# Interface changes in a minibinder against a putative anthranilate synthase

The target is a putative anthranilate synthase from bacteria, and the sequence used here may be a single domain of it. The site combines an N-terminal strand, the helix that follows it, a helix near the C terminus and some neighbouring loop and strand residues.

Target sequence: MFGVCLGLQGIVEAFGGELGVLDYPMHGKPSTVRHRGVGIFEGLPTEFQVGRYHSLFARRETFPACLEVTAETEDGVIMGVRHRELPIEAVQFHPESILTAEGDHGLKLMENAVKLGKTAKVGLG

Starting minibinder, 64 residues: SPFMRFYSIGDFMIRDDGRVYYVEMIDEENKKYRIRDANSGEAIEVTQKELRQMMIEMIKSYAQ

This is the structural model for those sequences.
């Protein structure tokens, strides 16, 4: 399972976390994401630009213990999460956005995410 | 009252079976989202509350 934007927010809430509202909504604005190089972020530069299109964010104070933070902005907005045991990952930013297109980092992230969202039995039905 | 829109066109979920659901369109006047199943081509129109609840239920069902 891989979620983008509403998918991250839904995952956080489904596991008991709370959402907040940003002071300044991000409607088509870039940010630099810094990540841990794990999961869908494997093989990506430690920092890269991403497109953001959201007003909600995951609160750290109630962040579920079964999830871990995989990426954030410099000012600490959670930008990536994964489940510690289940094959569930999500990002708050849009990897498909033109604002994420530099260096094909968004494309590489999507390739990693498709592998997570598929079984090894693709083509078996 | 004003529509406090939480979601954007292009927001999506990929399931473990490769099915993709995405926000195709937002009808701000009627406060509705069109959610498209990219695999079947079927769509539903839902309120923001319904969409939020659907996402939570889908994830909880997967996690169980």
């Amino acid at each position: 399972m891989f979620g983008v934007c509403l998918g991250l927010q839904g995952i956080v809430e489904a596991f008991g976390g709370e959402l907040g509202v940003l002071d300044y909504p991000m409607h088509g604005k870039p940010s630099t994401v810094r990540h841990r190089g794990v999961g869908i972020f494997e093989g990506l530069p430690t920092e890269f630009q991403v497109g953001r299109y959201h007003s909600l964010f995951a609160r750290r104070e109630t962040f579920p213990a079964c999830l871990e933070v995989t990426a954030e902005t410099e000012d600490g907005v959670i930008m990536g999460v994964r489940h510690r045991e289940l094959p569930i990952e999500a990002v708050q930013f849009h990897p498909e956005s033109i604002l994420t297109a530099e260096g094909d980092h968004g494309l590489k992230l999507m390739e990693n995410a498709v592998k997570l969202g598929k079984t090894a039995k693709v083509g078996l039905g | 009252s004003p529509f406090m829109r939480f979601y954007s066109i292009g927001d999506f979920m990929i399931r473990d079976d490769g099915r993709v659901y995405y926000v195709e369109m937002i009808d701000e006047e009627n406060k509705k989202y069109r959610i498209r199943d990219a695999n079947s081509g079927e769509a539903i129109e839902v309120t923001q509350k319904e969409l939020r609840q659907m996402m939570i239920e889908m994830i909880k069902s997967y996690a169980q």

In the starting model, the binder's first strand pairs with the target's N-terminal strand, with backbone hydrogen bonds from binder F12 to target V4 and from binder I14 to target F2. The binder's helix lies along the target helix that spans L6 to F15. All structures and binding effects described here are computed estimates and would need to be confirmed by experiment.

## The binder's first strand and flanking loops

If M4Q is introduced, the predicted verdict for binding is essentially no change. Binder M4 sits in the N-terminal loop without any consistent contact with the target, and the polar glutamine only grazes target V21. The position probably lies too far out for polarity to matter much. The starting design remains the parent, the best design so far and the basis of the next mutant.

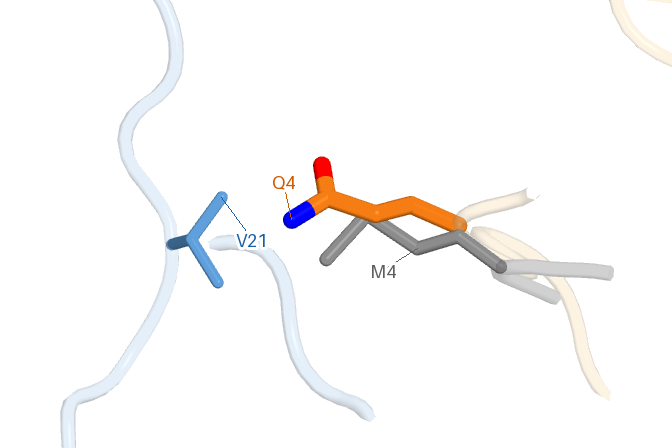
M4Q beside target V21, with the old side chain in gray, the new one in orange and the target in blue. The close-ups each come from a single predicted structure, whose polar contacts are dashed; the description keeps to bonds found in a majority of the models.

The R15H mutant is predicted to bind about as strongly as the parent. Binder R15, on the first strand, only brushes target M1. Histidine rests against it more fully, and binder D16 gains a hydrogen bond to the backbone of that methionine. These added contacts bring no clear predicted benefit, so the change is not kept.

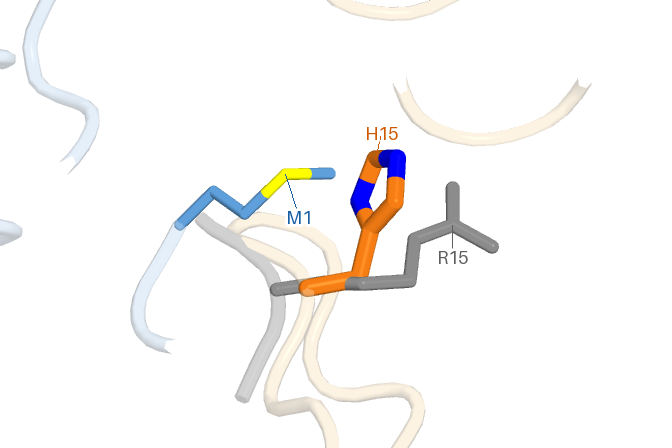
R15H shown with target M1.

Carrying D16M, the binder is predicted to bind worse than the parent. Binder D16 lies in the loop after the strand, in faint contact with target M1, G117 and T119. The methionine cannot be placed reliably, so the contacts do not explain the loss. One possibility is that a short, polar aspartate suits this loop better than a long, hydrophobic residue. D16 stays.

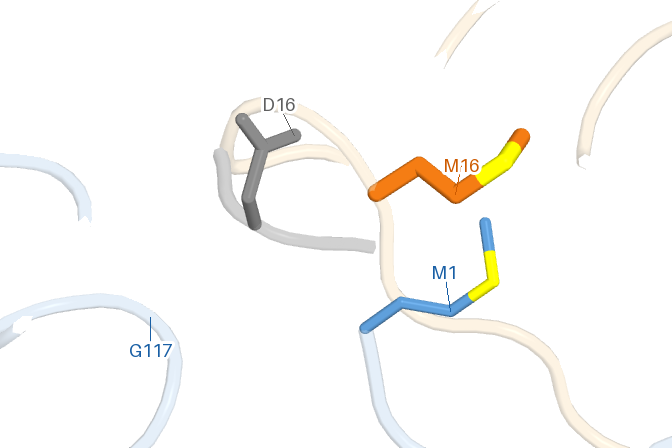
D16M near target M1 and G117.

## The helix and strand along the target's N-terminal segment

With L51I, the expected result is impaired binding. Binder L51, in the helix, rests against target L6, whereas isoleucine hardly reaches it. The two side chains are equal in size, but isoleucine branches closer to the backbone, which likely puts its bulk in a less useful place. Binder D16 gains a hydrogen bond to the backbone of target M1 without making up the difference, and L51 is retained.

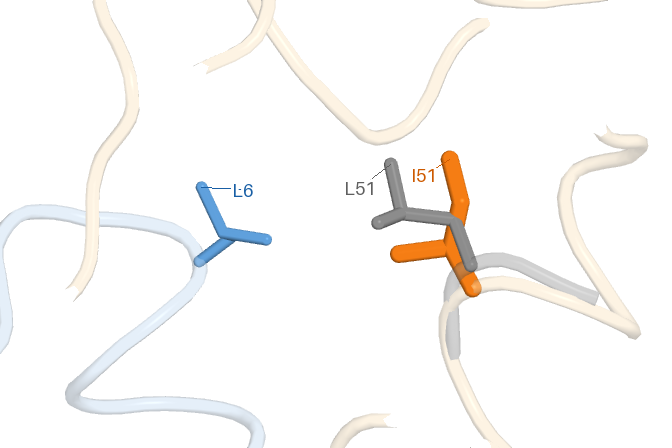
L51I next to target L6.

The I14M mutant is predicted to bind more strongly. Binder I14 hydrogen bonds through its backbone to target F2 and also lies against that residue. Methionine preserves both interactions and extends to target A113 and V114 on the C-terminal helix. Its longer, unbranched side chain appears to reach a hydrophobic surface that isoleucine cannot. This mutant becomes the parent.

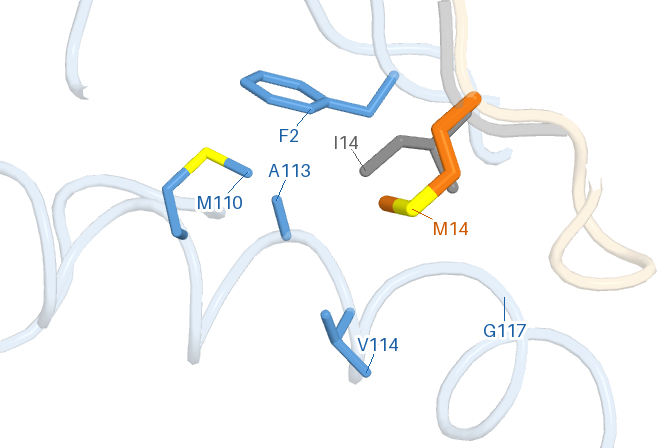
I14M among target F2, M110, A113, V114 and G117.

With R15E added, the binder is expected to bind better than the parent. The arginine has only a glancing contact with target M1, and the glutamate has no persistent target partner, so direct contacts do not account for the gain. Reversing the charge may improve longer-range electrostatics near the target's N terminus or within the binder itself. R15E is carried forward alongside I14M.

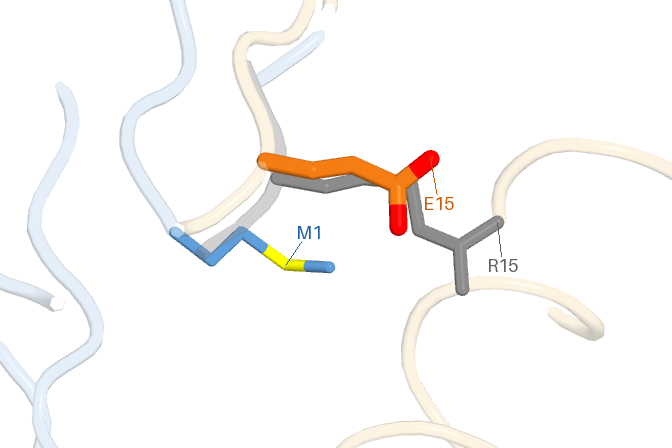
R15E shown with target M1.

If L51M is introduced, the prediction is weaker binding. Both leucine and methionine at this binder helix position lie against target L6, so no lost contact explains the result. The more flexible methionine may fit less snugly or cost more to hold in place. The parent keeps L51.

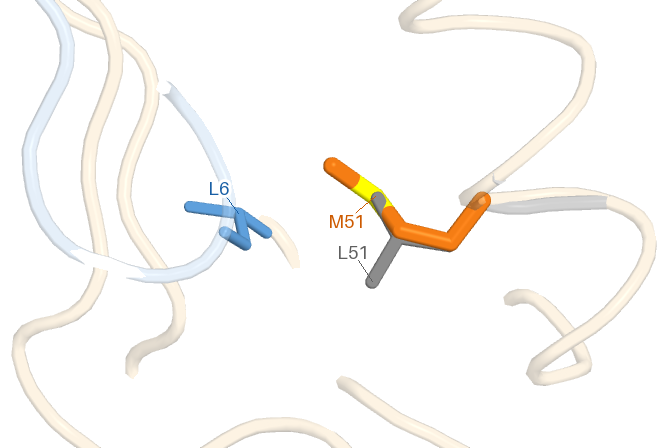
L51M next to target L6.

The I56L mutant is expected to bind about as well as the parent. Binder I56 sits in the helix against target E13 and A14, and leucine keeps those contacts while adding target G10. Nearby, binder M55 also reaches target G10, while binder R52 loses its close packing with target E13. The gains and the loss may offset one another, or each may matter little. I56 stays.

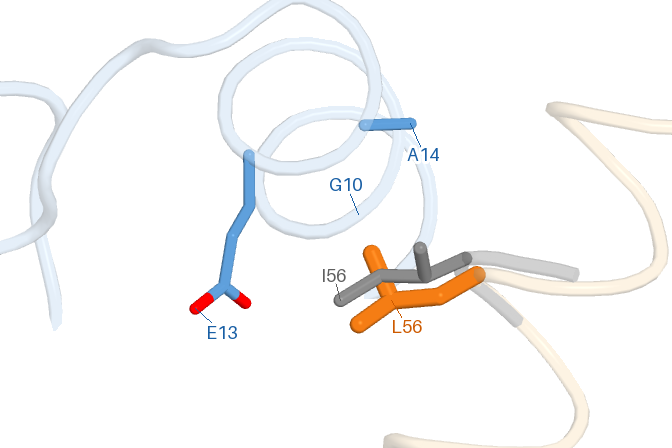
I56L facing target G10, E13 and A14.

Carrying the reversion M14I, the binder is predicted to bind far worse than the parent. Isoleucine retains the backbone hydrogen bond and the packing with target F2 but gives up target A113 and V114. Since the strand pairing survives, the loss points to side-chain reach as the advantage of methionine. Binder M14 is retained.

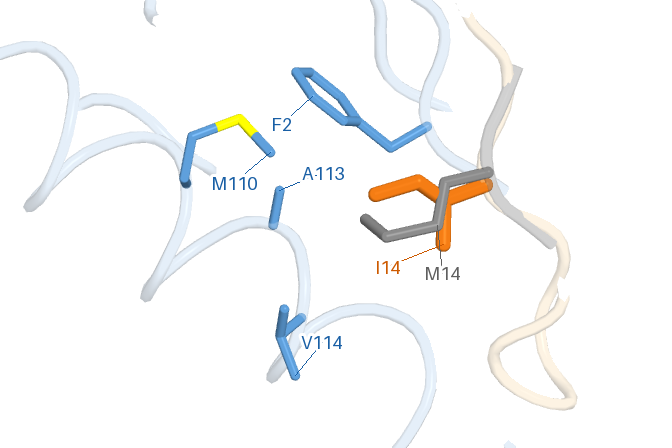
M14I among target F2, M110, A113 and V114.

For M55K, the computed verdict is a large impairment of binding. Binder M55, in the helix, lies against target L6. Lysine keeps that contact, adds target G10 and forms a hydrogen bond to the backbone of target L6, but binder M13 loses its contact with target I11. A likely reading is that placing a charge between largely hydrophobic surfaces costs more than the hydrogen bond repays, and also disturbs the neighbouring packing. The change is dropped.

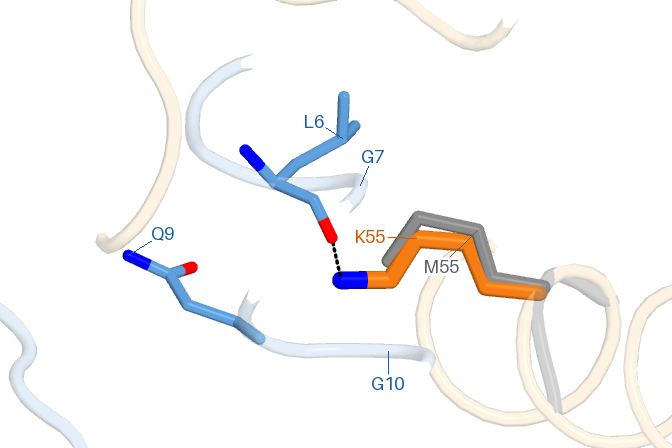
M55K beside target L6, G7, Q9 and G10.

## The paired strand and the loop leading into it

The F12M mutant is predicted to bind more strongly than the parent. Binder F12 contacts target F2, V4 and M110, while methionine keeps only the packing and the backbone hydrogen bond with target V4. Elsewhere, binder D16 comes to rest against target K121, and binder R52 loses its packing with target E13. These contacts do not readily explain an improvement. A slimmer, flexible side chain may let the paired strands settle more comfortably than a rigid ring does. F12M joins I14M and R15E in the parent.

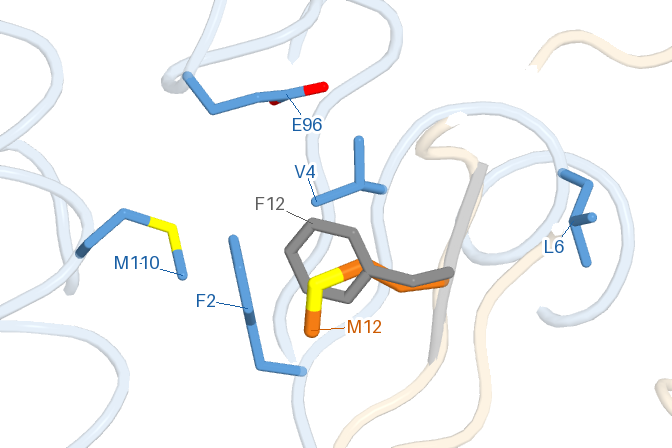
F12M among target F2, V4, L6, E96 and M110.

Carrying I9V, the binder is expected to bind much like the parent. Binder I9, in the loop ahead of the strand, only skims target H94, and valine does the same. Removing a carbon from such a peripheral side chain seems to matter little, and the parent is unchanged.

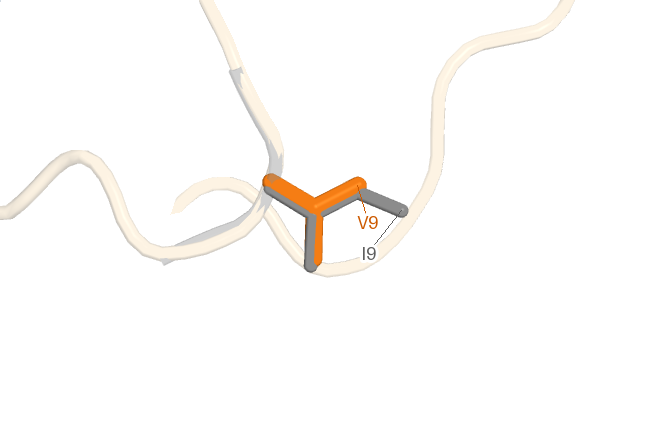
I9V on the binder, with no target residue near enough to be drawn.

## The hydrophobic face and its polar edge

If I59V is introduced, predicted binding stays about the same. Binder I59, late in the helix, sits against target M1, G10, I11, A14 and F15, and valine holds all of these except G10. The contacts of binder M13 with target G3 and of binder D16 with target K121 also disappear. The smaller branched side chain apparently still covers enough of this hydrophobic patch, but it offers no advantage, so I59 stays.

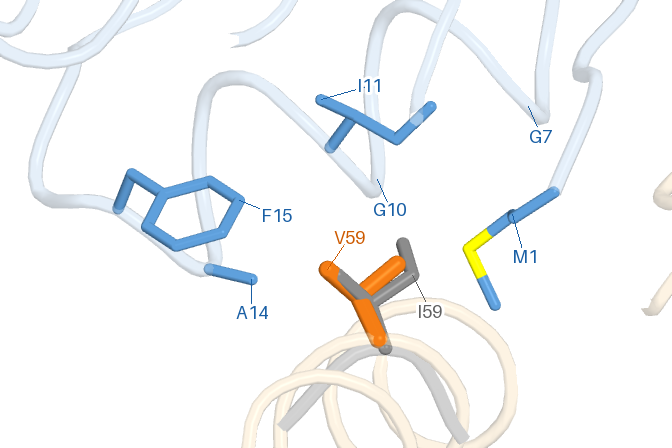
I59V facing target M1, G7, G10, I11, A14 and F15.

The M14I mutant, now made in the parent containing M12, is predicted to bind much less strongly. Here binder M14 contacts target F2 and V114. Isoleucine keeps its interactions with target F2 but falls short of V114, and binder D16 loses target K121. The preference for methionine thus holds with either residue at binder position 12, which supports a role for reaching the target's C-terminal helix. M14 stays.

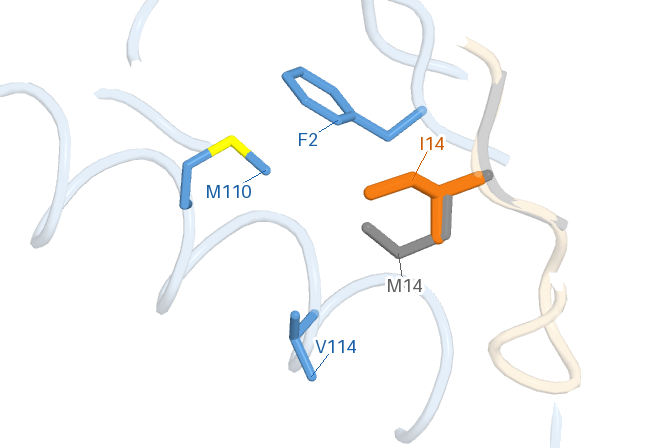
M14I shown with target F2, M110 and V114.

With L51E, the binder is modelled as binding far worse than the parent. Glutamate still lies against target L6, as leucine does, and binder R52 regains its packing with target E13. The likely problem is chemical, because a carboxylate beside a leucine gives up some of its water and receives no polar partner in return. The parent keeps L51.

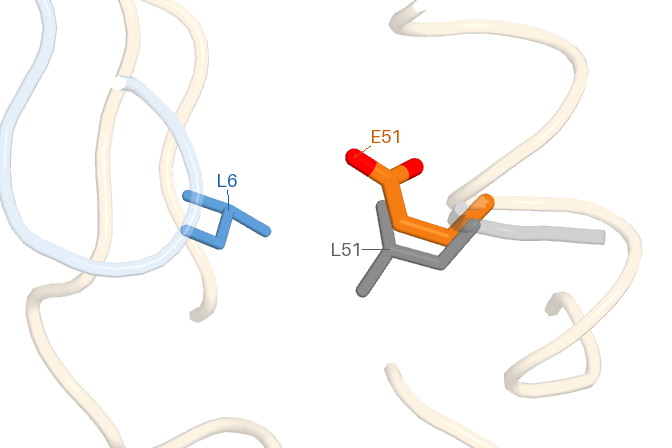
L51E next to target L6.

If D11A is introduced, the predicted verdict is a large loss of binding. Binder D11, on the first strand, nestles against target C5 and L6 and forms hydrogen bonds to the backbone of target L6 and to target H94. Alanine keeps the packing but loses those bonds. Binder R5 gains a contact with target H27 and binder S8 a hydrogen bond to target H94, yet these do not compensate. The aspartate appears to be a polar anchor, and it is retained.

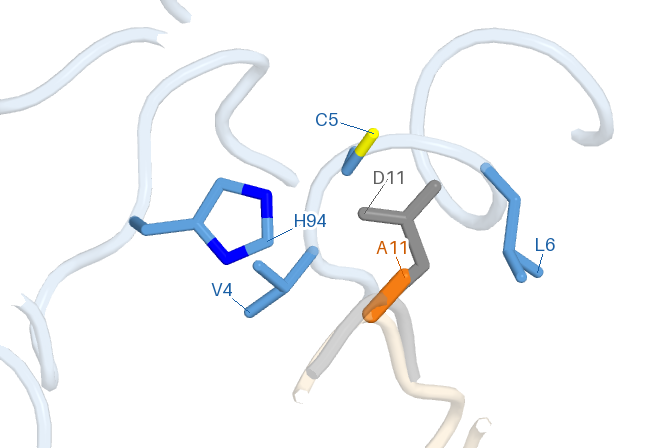
D11A among target V4, C5, L6 and H94.

## The whole interface

The best design overall carries F12M, I14M and R15E. It is predicted to bind far better than the starting design, and its interface is modelled with confidence.

Final sequence: SPFMRFYSIGDMMMEDDGRVYYVEMIDEENKKYRIRDANSGEAIEVTQKELRQMMIEMIKSYAQ

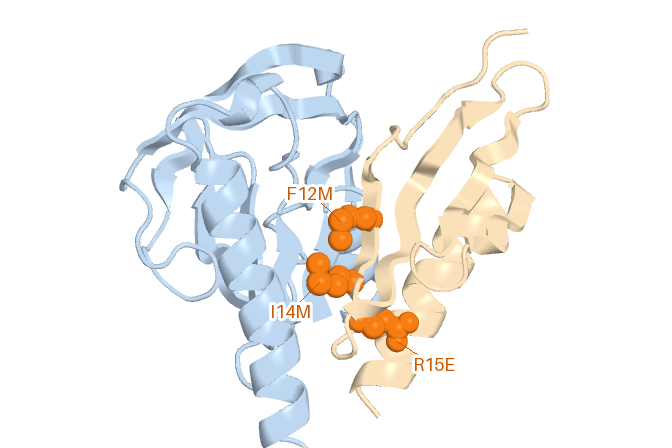
The whole final complex, with the target in pale blue, the binder in pale orange and the side chains changed by F12M, I14M and R15E as orange spheres.

Against this target, the predictions favor a binder strand that pairs with the backbone of target F2 and V4, with aspartate at binder position 11 to hydrogen bond with the backbone of target L6 and with target H94. They favor methionine over phenylalanine at binder position 12, and over isoleucine at 14, where the longer side chain reaches target V114. At the edge, glutamate is preferred to arginine at binder position 15 and aspartate to methionine at 16, for reasons the contacts leave open.

Along the binder's helix, the predictions favor a hydrophobic face, with leucine at 51 and methionine at 55 against target L6. Binder position 51 is selective about shape as well as polarity, whereas 56 accepts isoleucine or leucine and 59 accepts isoleucine or valine. Binder loop positions 4 and 9 tolerate the changes tried. The changes most worth avoiding in the binder are glutamate at 51, lysine at 55, isoleucine at 14 and removal of the carboxylate at 11, even when the model shows new contacts in return.